# Reshaping a minibinder against rhodanese

The starting design was an 87-residue minibinder that lay with its second helix across a rhodanese from Betaproteobacteria, supported by its third helix and the tail loop beyond.

Target sequence: MELNSVIERIKTRAIEASLPYFGASTSIETQFIQTNASSAFIVDVRTRAEWIYVGSVPGSIQIEWQSFPTGELNRGFLDQLQQAVPADAYVLFLCRSGARSHAAASLASNAGFSKAINVIDGFEGDKDTSGHRGNTAGWKFSGLPWVQS

Starting binder sequence: MKKKTSPRTKKTLRRLLRKIRRLLKEKKYDELFDIMLDMRDDEPVEADEGGSFKFSELSEEDQKEVLELFMEVIKAMEKIKGGLFPR

Folding the sequences together gives this model.
Amino acid sequence: MELNSVIERIKTRAIEASLPYFGASTSIETQFIQTNASSAFIVDVRTRAEWIYVGSVPGSIQIEWQSFPTGELNRGFLDQLQQAVPADAYVLFLCRSGARSHAAASLASNAGFSKAINVIDGFEGDKDTSGHRGNTAGWKFSGLPWVQS
Amino acid sequence: MKKKTSPRTKKTLRRLLRKIRRLLKEKKYDELFDIMLDMRDDEPVEADEGGSFKFSELSEEDQKEVLELFMEVIKAMEKIKGGLFPR
Repeated sequence: MELNSVIERIKTRAIEASLPYFGASTSIETQFIQTNASSAFIVDVRTRAEWIYVGSVPGSIQIEWQSFPTGELNRGFLDQLQQAVPADAYVLFLCRSGARSHAAASLASNAGFSKAINVIDGFEGDKDTSGHRGNTAGWKFSGLPWVQS
Repeated sequence: MKKKTSPRTKKTLRRLLRKIRRLLKEKKYDELFDIMLDMRDDEPVEADEGGSFKFSELSEEDQKEVLELFMEVIKAMEKIKGGLFPR
């Protein structure tokens, strides 16, 4: 797997889906970019409760997109992001299954993060036909490193 | 424009609330957390015996009732593993 090929693939995916950010990445592609790019950061936009009870990605930057359980948006999200990562880095936004991270990547791209990426399969992935997550896609399903407190 | 919960959705909501209270009594916190996250992500949630709805389909009053129950679940979970609610 080559970094340039992975970057082109995620860019093409975003263009073909008319997404308002740089790239749309799977969890496997995200781990590869994190490992091989000189400036890449995973930003986990899930809630603190999720980090504790579901697990988290080692080394990720943790900035909640919205509060739990009320759902209020984090008014400081952009400021916290700007303090945590350089605007020219690959910034890979991760949530449960892609929705919150889509919103976060969109905001970041509009604010000057030219390499904002949505991790489209998320930490847990979408439900299978039996209504269970983690059996079809996602960071955990892909066998990538994660921790639980 | 004020959204009202449809009669069908209201019946499904009541079944879901009973399910949540049962799961809380049974201490099924992983299942409870999945339900709460699904609702916050506006994913369809299913009650026992069929029917589904999204959180956004509920009136403000029904949304408030759901969130109050979520707070009860969170308090119970906090006793087992702290730090769920940072403030």

On the binder's second helix, F33 nestled among the target's A49, E50, Y53, V54 and F68, with binder L37 alongside. The binder's acidic D34, D38 and D41 formed salt bridges to a basic target patch of R96, R100, K127 and R133. Its third helix and tail covered the target loop bearing F68 and P69 and the helical stretch around R48 and Y53.

All structures and binding effects described here were computed, and however believable, none was measured.

## 1. F33→N/D41→Q/K81→I

Predicted binding was far weaker for F33→N/D41→Q/K81→I than for the starting design. The mutant could not be placed reliably on the target. It gave up the central F33 ring, the charge that paired with target R96 and R100, and a lysine lying against target I52 and Y53. Any of these losses could have mattered.

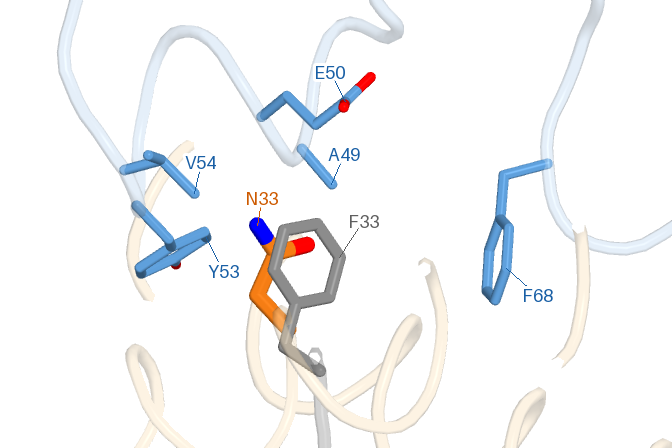
F33→N beside target A49, E50, Y53, V54 and F68, with the old side chain gray, the new one orange and target residues blue. These views use one predicted model apiece and draw its polar contacts as dashes; the text follows the consensus of the predictions, so the two can differ.

## 2. L67→Y/P86→D

The calculation disfavored L67→Y/P86→D, leaving the start as the running best. The new tyrosine on the third helix found no lasting partner. In the tail, a proline resting on target R48 became an aspartate near target E64, a likely repulsion. Binder R40 also lost its hydrogen bonds to the target backbone, pairing with target E50 but approaching the like-charged R100.

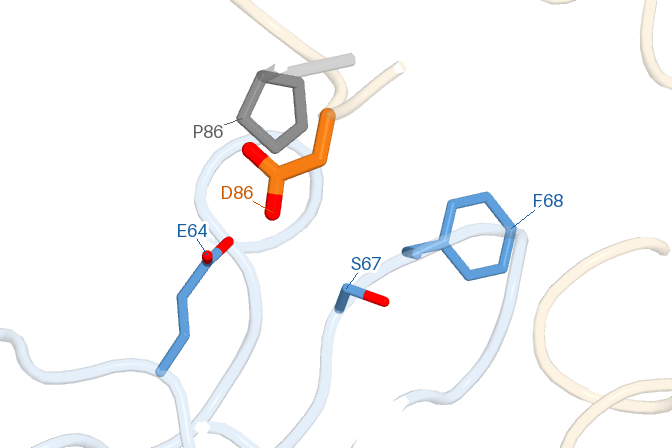
P86→D near target E64, S67 and F68, with the old binder laid onto the new pose.

## 3. R40→M/D41→L/P86→N

R40→M/D41→L/P86→N was expected to be a stronger binder and became the running best. On the second helix, M40 traded arginine's hydrogen bonds to the target backbone for a broader fit against target T47, F68, P69 and G71. L41 leaned on target R100 in place of the old salt bridges, while N86 only grazed target R48. Nonpolar side chains may suit this end of the helix, though no mutation was tested alone.

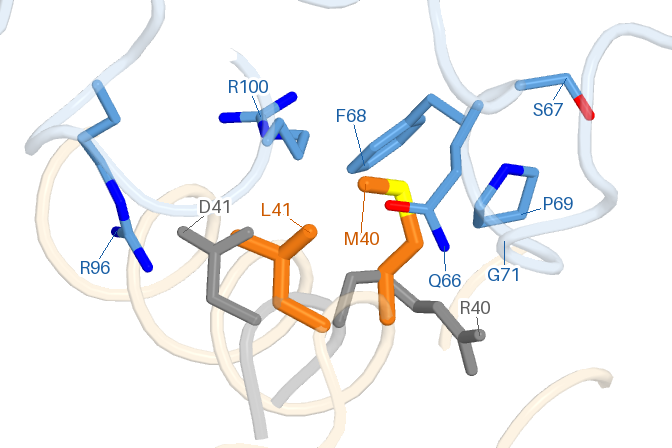
R40→M/D41→L with target F68, P69, G71, R96 and R100.

## 4. M40→Q/R87→E

M40→Q/R87→E had a large negative predicted effect against the new running best. Q40 hydrogen-bonded to the backbone of target S67 and G71 but lacked methionine's contact with T47 and P69. Reversing the charge of the binder's last residue removed a salt bridge to target E64. New bridges from binder E43 to target R96 and R133 apparently did not compensate.

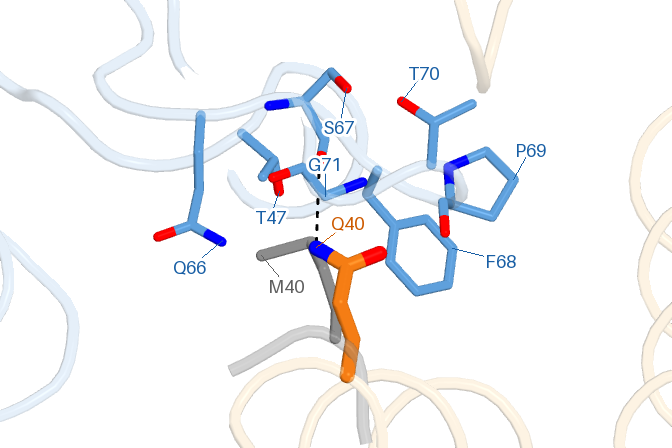
M40→Q beside target T47 and the loop from Q66 to G71.

## 5. L37→K/D38→A

With L37→K/D38→A, predicted binding became much weaker, and no dependable binding arrangement emerged. L37 had fitted against target E50, F68 and R96, while D38 had paired with target R96, K127 and R133. Adding a positive charge and removing a negative one probably made the helix a poor match for that basic patch.

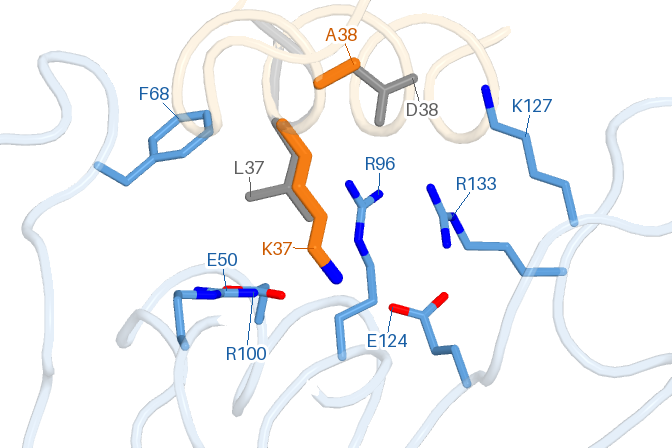
L37→K/D38→A laid onto the earlier design's pose, near target E50, F68, R96, K127 and R133.

## 6. F33→N/D38→S

F33→N/D38→S was heavily disfavored by the calculation. Its position on the target was uncertain, so only the old contacts offered clues. Asparagine probably could not fill the space between target Y53 and F68 as phenylalanine had, and serine brought no charge to the basic patch.

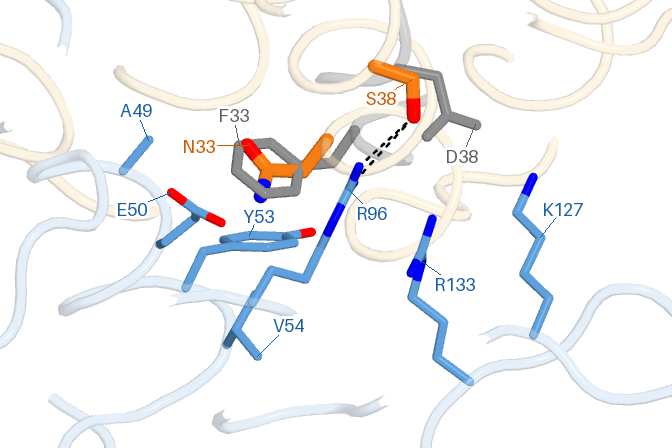
F33→N/D38→S with target A49, Y53, V54, R96, K127 and R133.

## 7. L37→D/L41→V

The predicted effect of L37→D/L41→V was strongly negative, and the modelled complex was too uncertain to read. Aspartate put a charge where leucine had met target F68 and the acidic E50, plausibly causing repulsion. The shorter valine may also have fallen short of target R100.

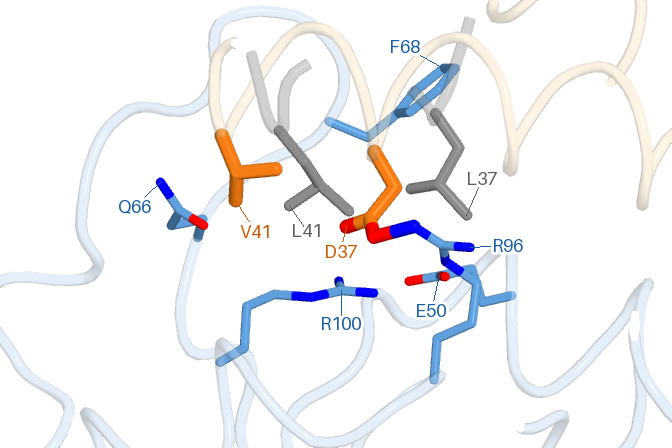
L37→D/L41→V among target E50, Q66, F68, R96 and R100.

## 8. K81→R/F85→M

K81→R/F85→M left predicted binding about the same and was not kept. R81 hydrogen-bonded to the target backbone at I52, whereas lysine had used S149. M85 settled on target P69 instead of A49 and F68, and binder L84 slipped off target I52 and Y53. The tail seemed able to exchange contacts at little cost.

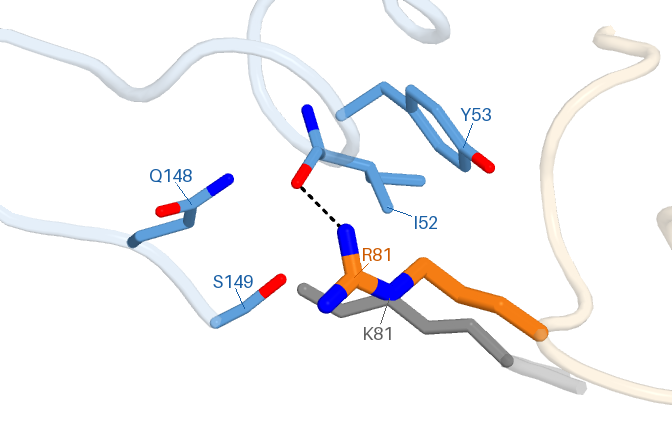
K81→R beside target I52, Y53, Q148 and S149.

## 9. M36→I/I74→V/L84→K

The calculation was essentially neutral on M36→I/I74→V/L84→K, so the running best stood. I36 and V74, on the second and third helices, both met target F68 and P69, preserving a nonpolar cover over that loop. K84 exchanged leucine's contact with target I52 and Y53 for a backbone hydrogen bond to target R48, while binder G83 lost its own. Gains and losses may have balanced.

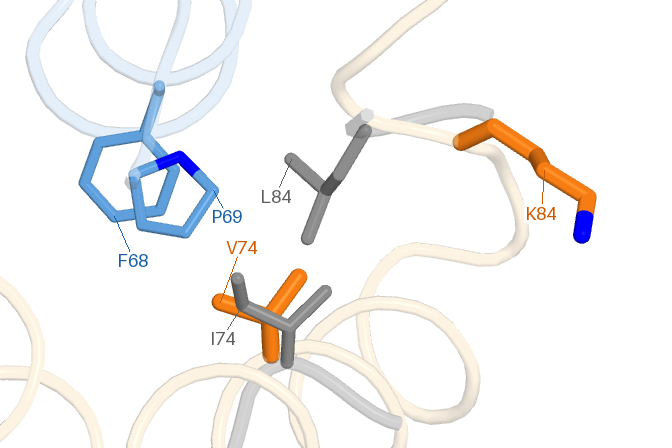
L84→K and I74→V with target F68 and P69, the old binder laid onto the new pose.

## 10. L37→F/M40→E/F85→A

L37→F/M40→E/F85→A was expected to be a far weaker binder, and it found no convincing placement. It added bulk beside target E50 and R96, put a charge where methionine had lain along target F68 and P69, and removed a tail ring touching target A49 and F68. Crowding, charge burial and lost contact were all possible causes.

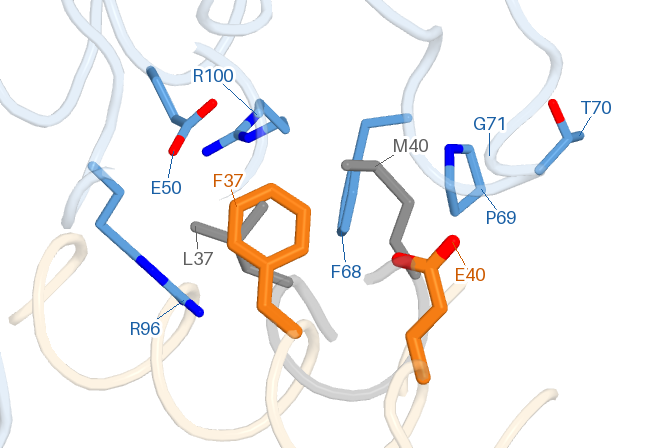
M40→E and L37→F near target E50, F68, P69, G71 and R96.

## 11. D30→N/F33→G

Predicted binding weakened sharply with D30→N/F33→G. Early in the second helix, D30 had hydrogen-bonded to target Y53, which N30 merely brushed. G33 kept none of phenylalanine's steady contacts. Glycine probably left a hollow at the center of the interface, and its flexibility may have loosened the helix.

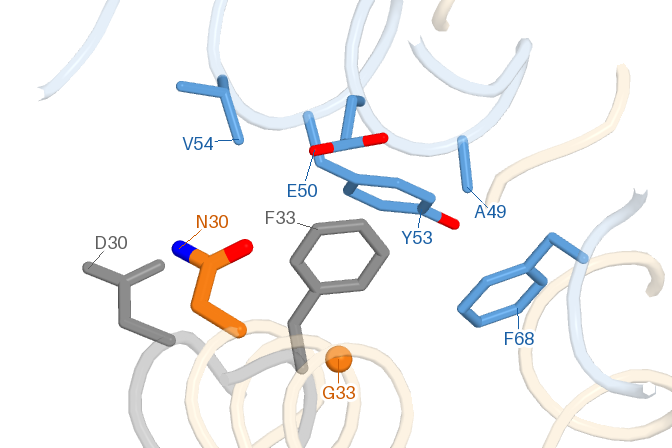
F33→G and D30→N facing target A49, E50, Y53, V54 and F68.

## 12. F33→Y/R87→Y

The calculation strongly disfavored F33→Y/R87→Y. Y33 gained a hydrogen bond to target T47 but lost touch with Y53 and V54, and binder D30 no longer hydrogen-bonded to target Y53. The extra hydroxyl may have shifted the ring out of a snug fit. However, Y87 also gave up the salt bridge to target E64, so the cost could not be assigned to one position.

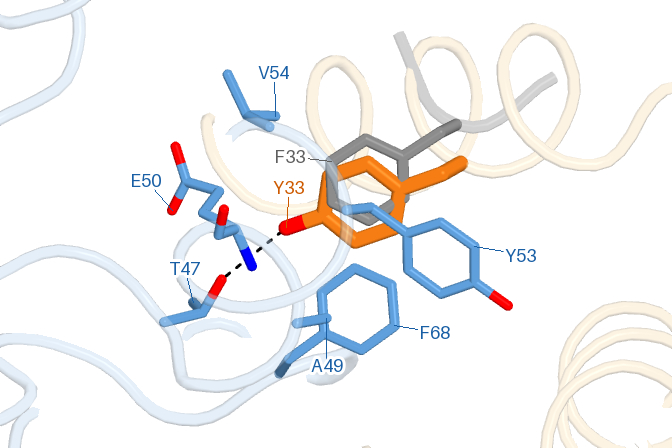
F33→Y among target T47, A49, E50, Y53, V54 and F68.

## 13. F33→H/F85→L

F33→H/F85→L made little difference to predicted binding and was not carried forward. H33 retained contact with target A49, E50, Y53 and F68, suggesting that a compact, flat ring could stand in for phenylalanine. L85 only skimmed target R48, but binder L84 took over the contact with target A49.

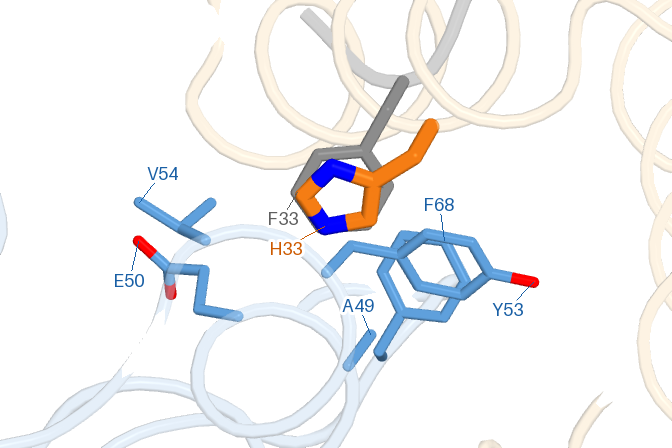
F33→H among target A49, E50, Y53, V54 and F68.

## 14. D30→E/L41→F

For D30→E/L41→F, predicted binding was much weaker. E30 kept the charge but lost the hydrogen bonds to target Y53, perhaps because it was too long. F41 still lay against target R100, yet neighboring binder M40 came away from target T47, hinting that the larger ring disturbed the local fit.

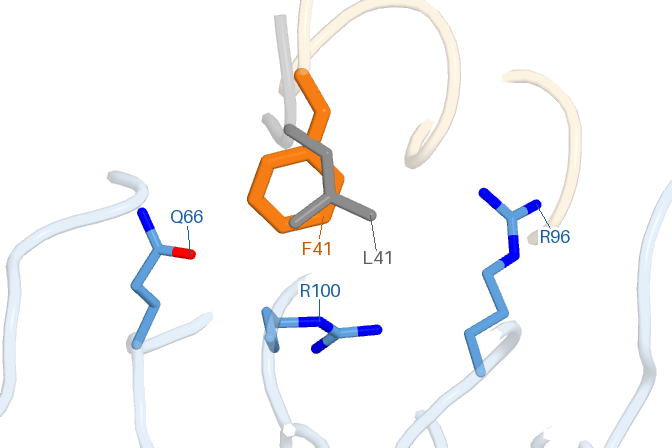
L41→F beside target Q66, R96 and R100.

## 15. L67→Y/F85→I

L67→Y/F85→I had a positive predicted effect and became the running best. Where leucine had scarcely reached target P69, Y67 lay against both P69 and T70. I85 made only light contact, while binder L84 moved onto target A49 and binder D34 regained its salt bridge to target R96. The same tyrosine had found no partner in mutant 2, so its value probably depended on the surrounding residues.

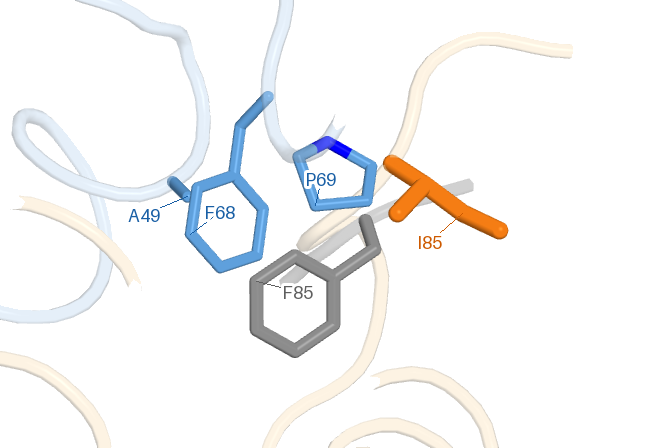
F85→I near target A49, F68 and P69.

## 16. K81→Y/G82→P

K81→Y/G82→P was favored by the calculation, and both mutations joined the running best. Y81 rested on target Y53, replacing lysine's contacts with target I52 and S149, and binder Y29 now met Y53 too. These rings may have enclosed the target tyrosine more fully. P82 hardly reached target I52, like the glycine before it, so any benefit might have come from stiffening the tail.

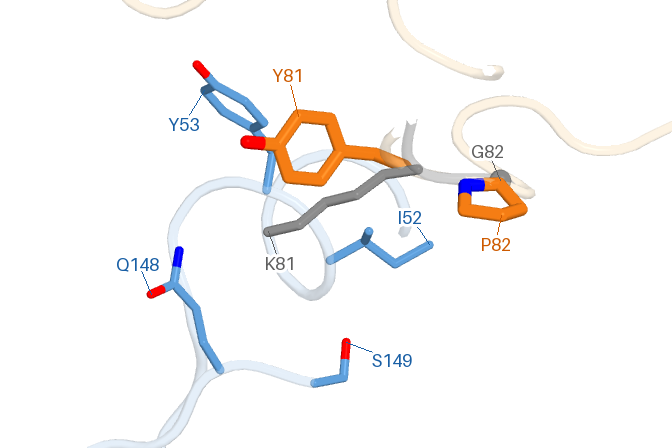
K81→Y/G82→P beside target I52, Y53, Q148 and S149.

## 17. L37→Y/I74→K

Against that running best, L37→Y/I74→K was expected to bind far more weakly. Y37 hydrogen-bonded to target T47 and reached F68, but binder M40 and F33 lost those respective partners, as though the larger ring had displaced them. K74 lost isoleucine's contact with target P69 and brought a charge beside the nonpolar F68.

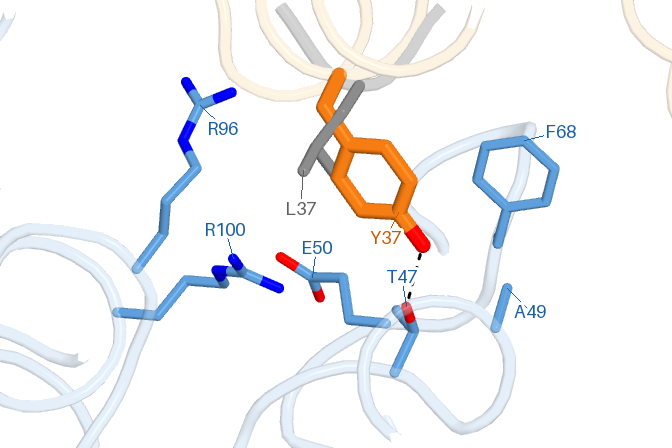
L37→Y among target T47, A49, E50, F68, R96 and R100.

## 18. M40→L/L84→K

The predicted effect of M40→L/L84→K was large and negative. The branched L40 missed target T47, K84 left target A49 while bonding to the S149 backbone, and binder Y29 and Y67 lost target Y53 and T70, respectively. L84→K had been tolerated in mutant 9, which cast suspicion on L40, although the other residues differed there.

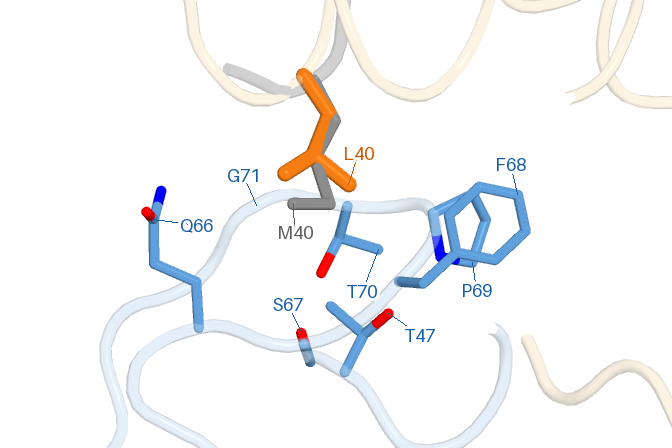
M40→L beside target T47 and the loop from Q66 to G71.

## The overall best design

Mutant 16 was the overall best, with far stronger predicted binding than the start and a confidently modelled interface. It carried R40→M/D41→L/L67→Y/K81→Y/G82→P/F85→I/P86→N.

Final binder sequence: MKKKTSPRTKKTLRRLLRKIRRLLKEKKYDELFDIMLDMMLDEPVEADEGGSFKFSELSEEDQKEVYELFMEVIKAMEKIYPGLINR

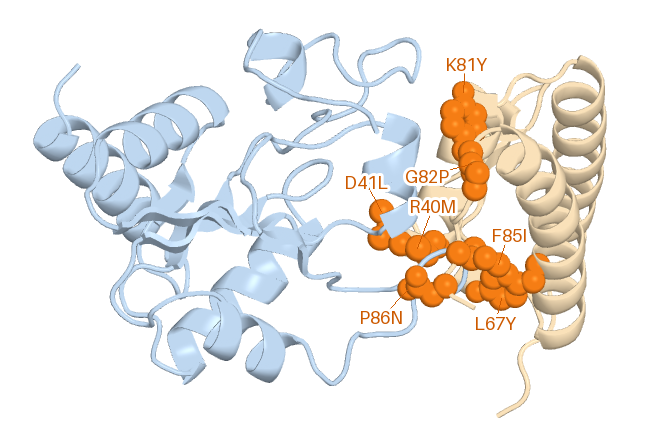
The final complex, with the target pale blue, the binder pale orange and side chains that differ from the start as orange spheres.

## What this target wants from a binder

The predictions favored a closely fitted, largely nonpolar face on the binder's second helix. That meant a compact ring at 33 between target Y53 and F68, with phenylalanine retained and histidine tolerated, leucines at 37 and 41, and a flexible methionine at 40 reaching from target T47 to P69. Beside this face, the favored designs kept D34 and D38 opposite the target's basic patch, and D30 hydrogen-bonded to target Y53.

Around the edge, the predictions favored designs with binder Y67 on target P69 and T70, and binder Y81, followed by proline, against target Y53. Binder positions 36, 74 and 85 accepted other nonpolar side chains of moderate size.

Since mutations always came in groups, the warnings remain inferences. The calculation disfavored mutants with asparagine, glycine or tyrosine at binder position 33, a charge or large ring at 37, no acid at 38, or a replacement for M40 or L41. New hydrogen bonds did not rescue predicted binding when the close fit of these central side chains was lost.